Biochemist: The target is a coil containing protein from unclassified Caudoviricetes.

Target sequence: MGNLPRYHHKADREFIKTSVSKLPVHWRKQVIDAYSDKYKETLYSEPNENMRENRARHFANAWLRGYVKKYQERYLQKPANNG

Starting nanobody, numbered sequentially along the chain: QVQLQESGGGLVQAGGSLRLSCAASGRTSSINVMGWFRKAPGKEREFVAAIQLESGTTYYADSVKGRFAFSRDNAKNTVYLQMNSLKPEDTAVYYCVAMEVDETDETTIKIKTYWGQGTQVTVSS

Computed backbone of the complex, before any changes:
Amino acid sequence: MGNLPRYHHKADREFIKTSVSKLPVHWRKQVIDAYSDKYKETLYSEPNENMRENRARHFANAWLRGYVKKYQERYLQKPANNG
Amino acid sequence: QVQLQESGGGLVQAGGSLRLSCAASGRTSSINVMGWFRKAPGKEREFVAAIQLESGTTYYADSVKGRFAFSRDNAKNTVYLQMNSLKPEDTAVYYCVAMEVDETDETTIKIKTYWGQGTQVTVSS
């Protein structure tokens, strides 16, 4: 059972599990694989070795958060702001 | 140790094309990714493109998508960057990189990076 991306940071596991669980079951493999690819792409694209992990975590998590938000907006109605 | 030899840089008019080459030699069996970064005066080095050698998967910076294309020879020790529709903004020293990517612990990816000496690309208007 692959409910976590092959490539991710250990500290983000709960965030990833929670975020993915908000999506339809049959989307989850594609999203998990895409998360891994975003993580790796960022590692390969960062010239500063000391920033690679922090940048990979940032961009992969931001991507996943945006993906879930777009799903919720399209299929689940949400308040536009405080109202 | 891995040595990288770039070639193919030069002067070209805007709208023109160049093909960069990078040959890796030495202990290349552990190299999993090859790519290009560039450094323009007054800017930090920025990512241009990368390829995973085993899968052939490519990655491009948004600024070059649709204009630059990777290829490699069958030996996978030489990669090429075809640069089309060049703009003055593409003027930079282009550096080939090779990466040893250790995925033994999939949650902690370690990368050792080898850099070439760079080749100048100048795009005039």

Structural biologist: All structures and effects on binding here are computed predictions, not measurements.

Biochemist: What do E106Y, I109V and I111V do in the binder's CDR3?

Structural biologist: Predicted affinity decreases. Glu106 originally forms a salt bridge with target Arg6, while Ile109 and Ile111 flank target Leu43. Losing the charge or shortening the isoleucines could hurt, but the variant cannot be placed reliably.

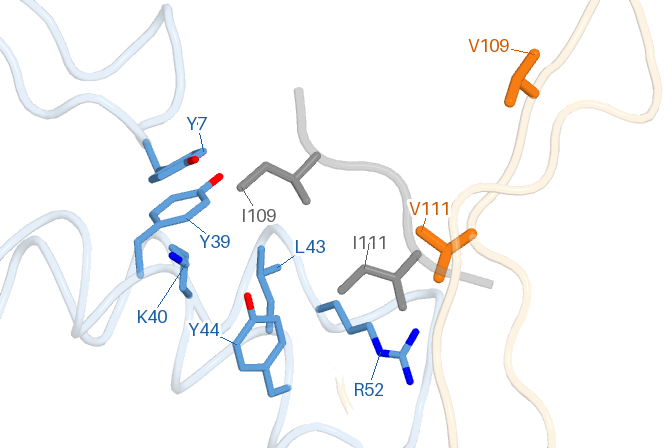
I109V and I111V on the earlier pose near target Tyr7, Leu43 and Tyr44, with old side chains gray, new ones orange and target residues blue. Each close-up shows one of several predicted models, with close polar atoms joined by dashes; the text counts only contacts that most of the models share.

Biochemist: And V101I with T113I, in the same loop?

Structural biologist: Predicted binding is reduced. Val101 only grazes target Tyr44, but Thr113 hydrogen-bonds to target Arg52, and isoleucine has no hydroxyl to offer. That explanation is tentative, since the new pose is uncertain.

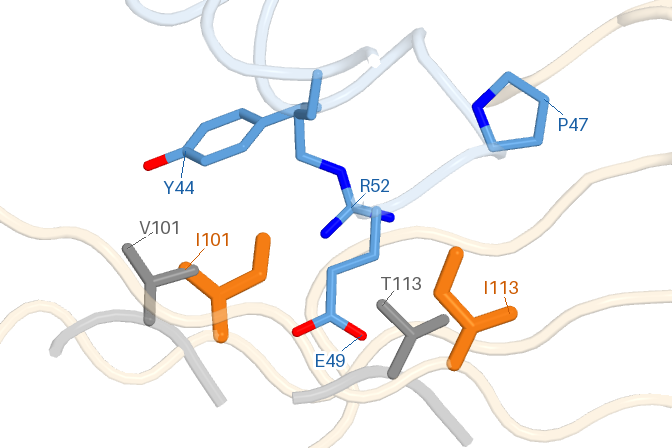
T113I and V101I with target Tyr44, Pro47, Glu49 and Arg52.

Biochemist: What about Q52K in CDR2, with T107I and I111F?

Structural biologist: Predicted affinity falls. Gln52 hydrogen-bonds to target Lys40 and Tyr44, so a lysine there might be repelled by Lys40. Thr107, against target Lys10, and Ile111 both grow bulkier too. Without a trustworthy pose, the cause stays open.

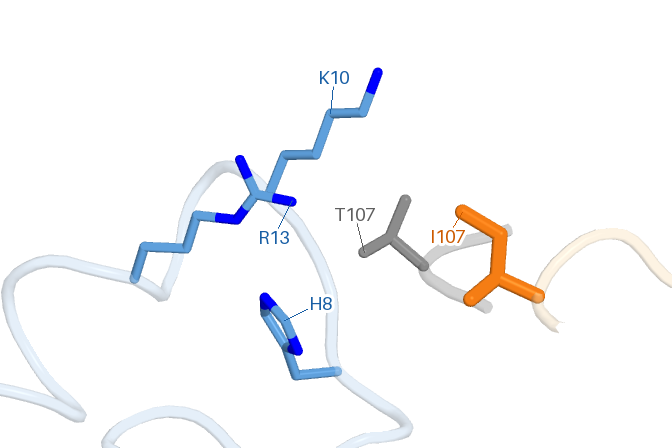
T107I on the earlier pose, with target His8, Lys10 and Arg13.

Biochemist: Next come Q52E, T108I and I109S.

Structural biologist: The modelled interface improves. Glu52 keeps the hydrogen bond to target Tyr44 and makes a salt bridge with Lys40, suggesting that complementary charge helps. Ile108 takes over the hydrophobic contact with target Tyr7 and Leu43 that position 109 gives up. All three edits carry forward.

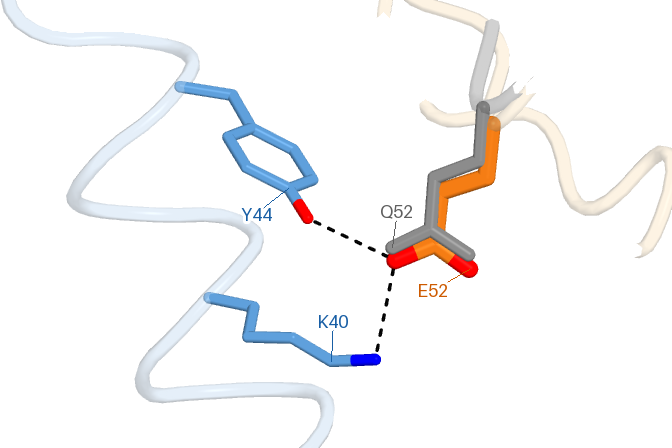
Q52E with target Lys40 and Tyr44.

Biochemist: How do K110N and T113R fare in CDR3?

Structural biologist: Predicted affinity increases, and both are kept. Thr113's hydrogen bond to target Arg52 gives way to bonds from the longer Arg113 to the backbone of target Leu43 and Glu46. These may outweigh its closeness to Arg52, which is also positive. Asn110 merely brushes Arg52, though removing a lysine nearby could help.

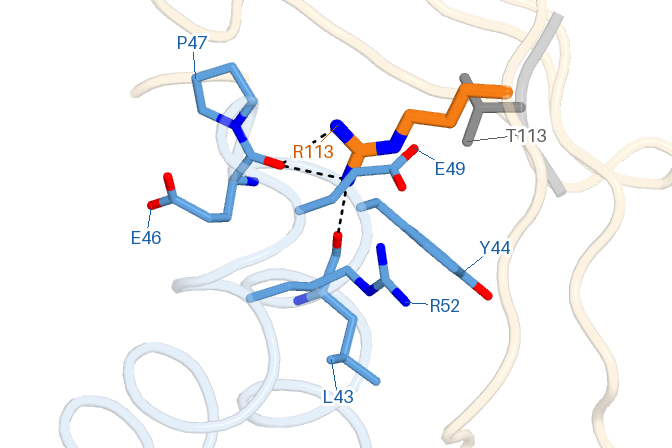
T113R with target Leu43, Glu46 and Arg52.

Biochemist: What follows from V33I in CDR1 and I108W?

Structural biologist: A large predicted loss. Val33 rests against target Tyr44, and Ile108 sits among target Tyr7, Lys40 and Leu43. Bigger side chains, especially tryptophan, may crowd these sites, though no dependable pose emerges to confirm it.

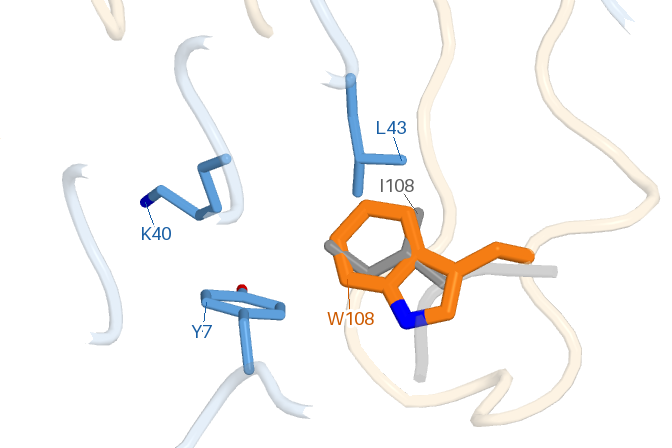
I108W with target Tyr7, Lys40 and Leu43.

Biochemist: And Y59E in CDR2, with I108L?

Structural biologist: Predicted binding is reduced. Leu108 keeps isoleucine's partners, which points toward position 59. Tyrosine there lies against target Glu41 and Tyr44, whereas glutamate loses Tyr44 and brings negative charge up to Glu41. The binder's Glu52 also loses Tyr44.

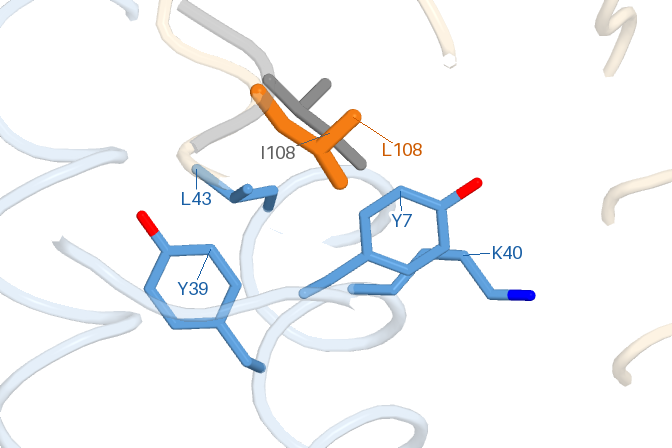
I108L with target Tyr7, Tyr39, Lys40 and Leu43.

Biochemist: What happens with E106D and R113E?

Structural biologist: Predicted affinity falls sharply. In the best design so far, Glu106 pairs with target Arg13, which a shorter aspartate may not reach. Glutamate at 113 cannot donate arginine's hydrogen bonds to the target backbone. Both are plausible costs, but the variant's placement is unreliable.

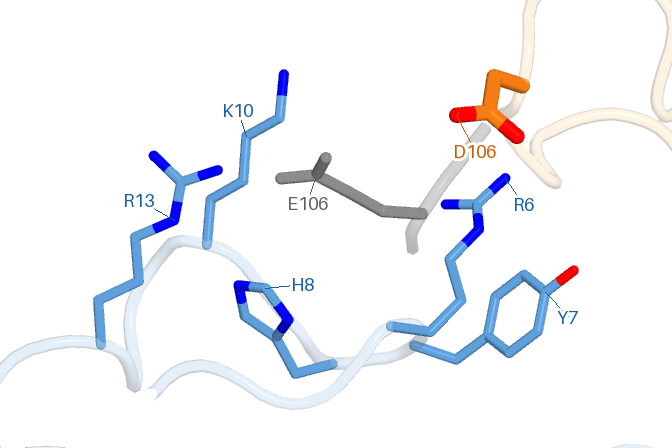
E106D on the earlier pose, with target Arg6, His8, Lys10 and Arg13.

Biochemist: Now T57R in CDR2 and T107Y in CDR3.

Structural biologist: A large predicted gain, and both stay. Thr57 has no lasting contact, but Arg57 forms salt bridges with Asp37 and Glu41 on a target helix, despite nearby Lys40. Tyr107 trades threonine's hydrogen bonds to target His8 and Tyr39 for broad contact with the loop residues Leu4, Pro5, Arg6 and His8. The binder settles differently, with Ile108 pairing its backbone with target Arg6. Either edit could contribute.

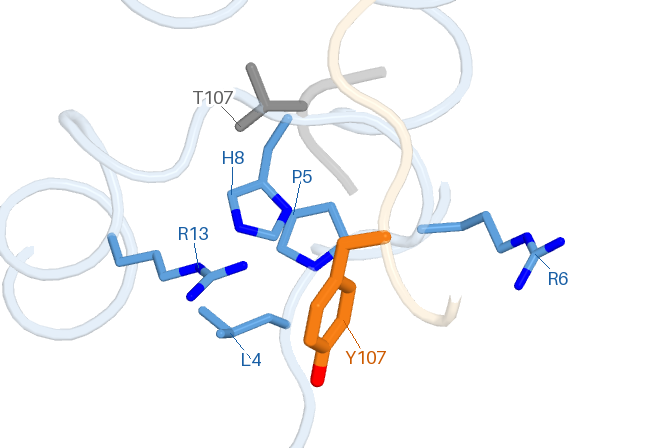
T107Y with target Leu4, Pro5, Arg6 and His8, the old binder overlaid on the new pose.

Biochemist: What do V101I and I108K do?

Structural biologist: Predicted affinity decreases. Ile101 makes fuller contact with target Tyr7. Lys108 preserves isoleucine's backbone bonds to target Arg6 and His8 but places a positive charge beside Arg6, a likely penalty.

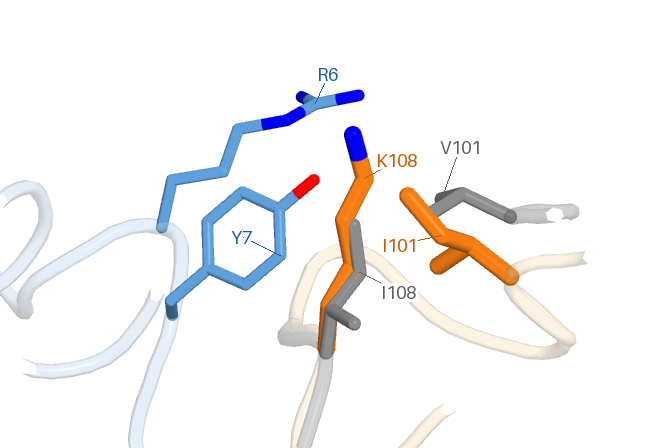
I108K and V101I with target Arg6 and Tyr7.

Biochemist: And M99Y, T104D and E106Q, all in CDR3?

Structural biologist: Predicted binding is essentially unchanged, so none is kept. Tyr99 retains methionine's contact with target Tyr44 and adds a hydrogen bond to its backbone. Asp104 gains a salt bridge with target Lys10, while Gln106 keeps the backbone bond to target Arg6. Lost contacts with target Pro47 and Arg52 may offset the additions.

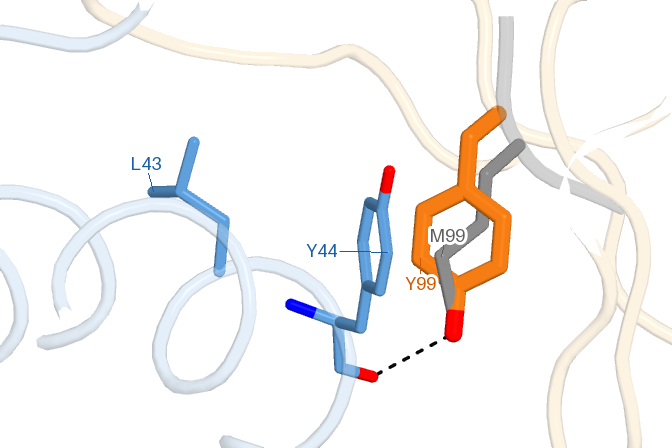
M99Y with target Leu43 and Tyr44.

Biochemist: How about Y59F with Y107S?

Structural biologist: The modelled interface deteriorates greatly. Phe59 still meets target Glu41 and Tyr44. Ser107 hydrogen-bonds to target His8 and Tyr39 much as threonine does, but the ring's coverage of the loop is gone. The binder moves and Ile108 loses its backbone pairing with target Arg6, so position 107 is the likelier cause.

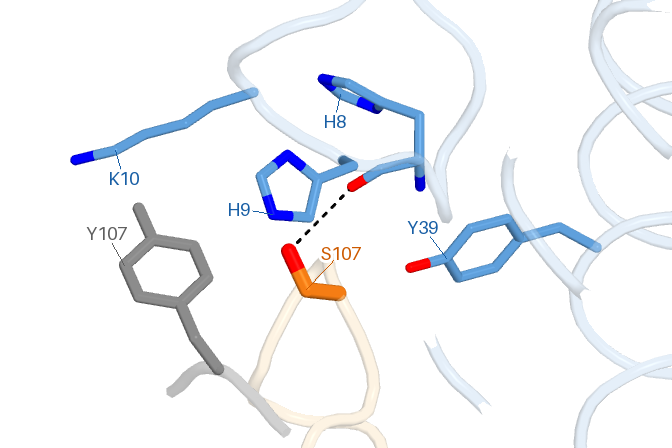
Y107S with target His8, His9 and Tyr39, the old binder overlaid on the new pose.

Biochemist: And Y59W with Y107G?

Structural biologist: Again, predicted affinity falls steeply. Trp59 adds target Lys40 to tyrosine's contacts, but Gly107 scarcely reaches target His8 and Tyr39. The binder repositions and loses the same backbone pairing, suggesting that the ring at 107 helps hold CDR3 in place.

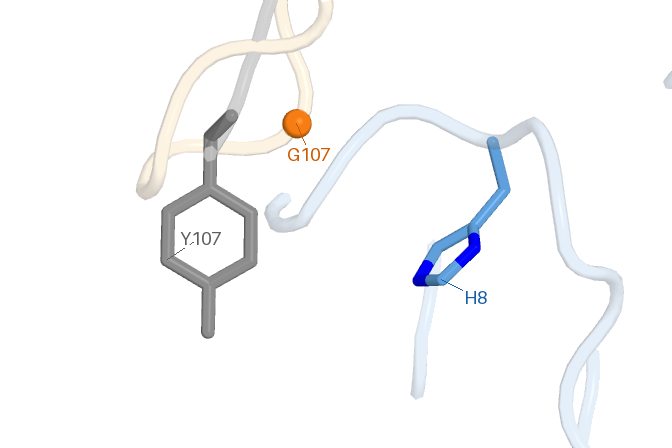
Y107G with target His8, the old binder overlaid on the new pose.

Biochemist: What if Y107G comes with V33I and E103D?

Structural biologist: Predicted binding is greatly reduced. Ile33 stays against target Tyr44, and Asp103 swaps a backbone bond to target Arg6 for a salt bridge, also bonding to Tyr7. That apparently cannot make up for the missing ring, and the binder again changes position.

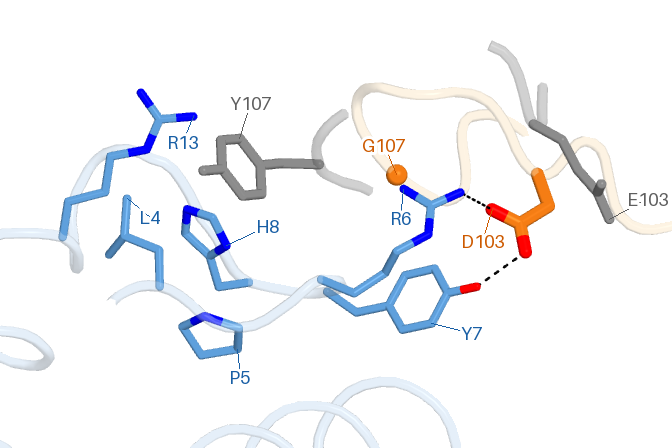
Y107G and E103D with target Leu4, Pro5, Arg6, Tyr7 and His8.

Biochemist: Next is N32Q in CDR1, with M99Y and E106Q.

Structural biologist: Predicted affinity rises, and all three carry forward. Tyr99 again bonds to the backbone of target Tyr44, Ile111 gains contact with that residue, and Gln106 now only skims target Arg6. The earlier, neutral combination has T104D in place of N32Q. Since position 32 makes no persistent contact before or after, the contacts don't readily explain the difference.

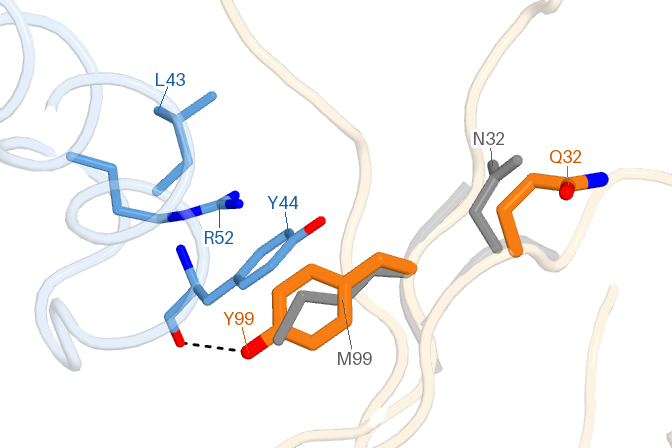
M99Y and N32Q with target Leu43, Tyr44 and Arg52.

Biochemist: What about D105L, Y107E and I108V?

Structural biologist: They bring a large predicted loss. Together they replace a stretch that grips the target loop around Arg6, and CDR3 ends up elsewhere. Glu107 has no steady partner, Leu105 grazes target Gln30, and Val108 meets target Tyr67. Losing the ring may again be central.

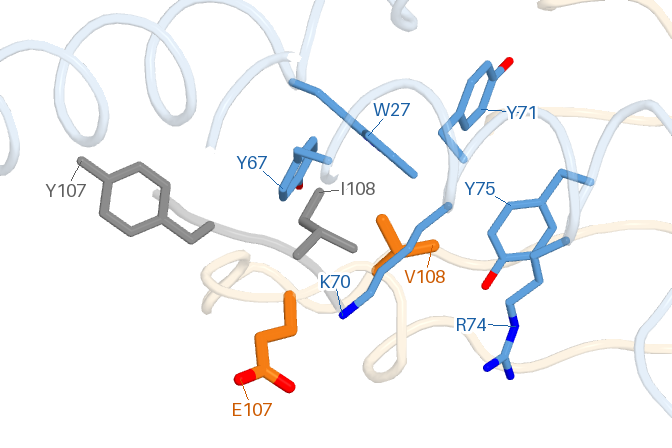
I108V and Y107E with target Tyr67, Tyr71 and Arg74, the old binder overlaid on the new pose.

Biochemist: And E52L, Y99Q and D105G?

Structural biologist: Predicted affinity decreases. Leu52 still touches target Lys40 and Tyr44 but forms neither the salt bridge nor the hydrogen bond, and Arg57 loses its link to target Asp37. Gln99 preserves tyrosine's contacts, while Gly105 drops the backbone bond to target Arg6. The missing polar interactions probably account for it.

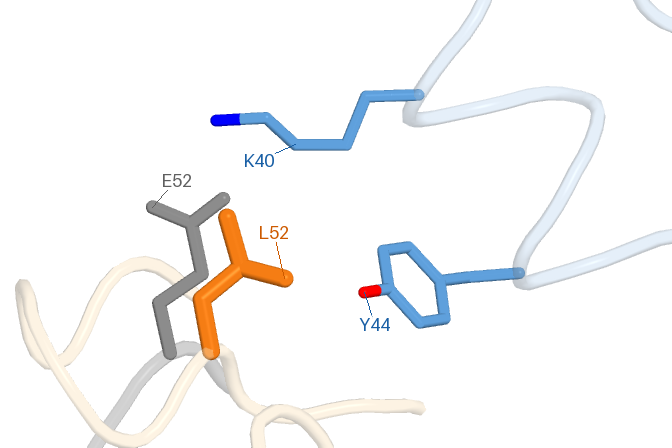
E52L with target Lys40 and Tyr44.

Biochemist: How do E52D and Y107H compare?

Structural biologist: The modelled interface deteriorates markedly. The shorter Asp52 still pairs with target Lys40 but loses Tyr44. His107 touches target Leu4 and His8 and bonds to Pro5's backbone, yet no longer lies against Arg6, and Ile108 loses its backbone bond to His8. Both edits may be too small for their sites.

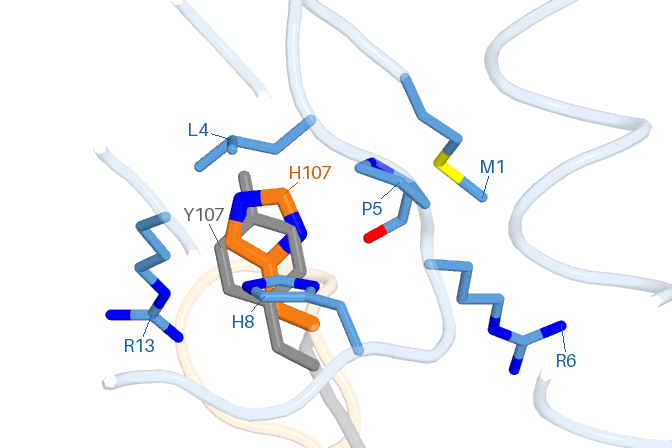
Y107H with target Leu4, Pro5, Arg6 and His8.

Biochemist: What comes of Q106D and I108Q?

Structural biologist: Predicted binding is reduced. Asp106 gains a backbone bond to target Arg6 as Asp105 loses one. Gln108 keeps its backbone pairing and touches target Tyr7, but no longer nestles against Arg6, so a hydrophobic side chain may fit better.

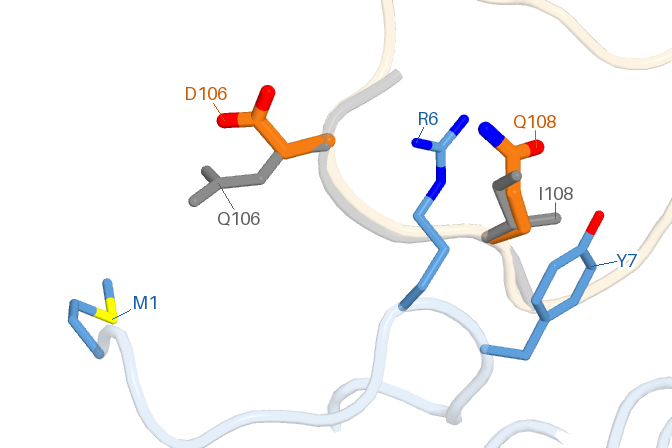
I108Q and Q106D with target Arg6 and Tyr7.

Biochemist: Which design is best overall?

Structural biologist: The one from round 15, carrying N32Q, Q52E, T57R, M99Y, E106Q, T107Y, T108I, I109S, K110N and T113R. Its interface is confidently modelled, and its predicted binding is far better than at the start.

Final sequence: QVQLQESGGGLVQAGGSLRLSCAASGRTSSIQVMGWFRKAPGKEREFVAAIELESGRTYYADSVKGRFAFSRDNAKNTVYLQMNSLKPEDTAVYYCVAYEVDETDQYISNIKRYWGQGTQVTVSS

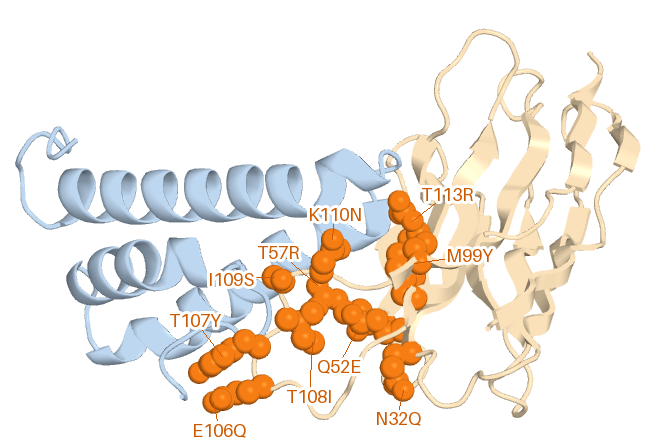
The final complex, with the target pale blue, the binder pale orange and side chains that differ from the start as orange spheres.

Biochemist: So what does this target want from a binder?

Structural biologist: The predictions favor gripping its N-terminal loop and the helix around Tyr44 together. For the loop, they favor Tyr107 across target Leu4, Pro5, Arg6 and His8, with hydrophobic Ile108 pairing backbone to backbone. On the helix, the binder's Val33, Phe47, Tyr59, Tyr99 and Ile111 surround Tyr44. Glu52 is long enough to reach both target Lys40 and Tyr44, Arg57 complements target Asp37 and Glu41, and Arg113 bonds to the target backbone and Glu49.

They disfavor replacing Tyr107, shortening or neutralizing Glu52, putting acids at 59 or 113, and placing very bulky, positive or polar side chains at 108. Because the edits come in groups, each preference is an inference, with Tyr107 the most consistently supported.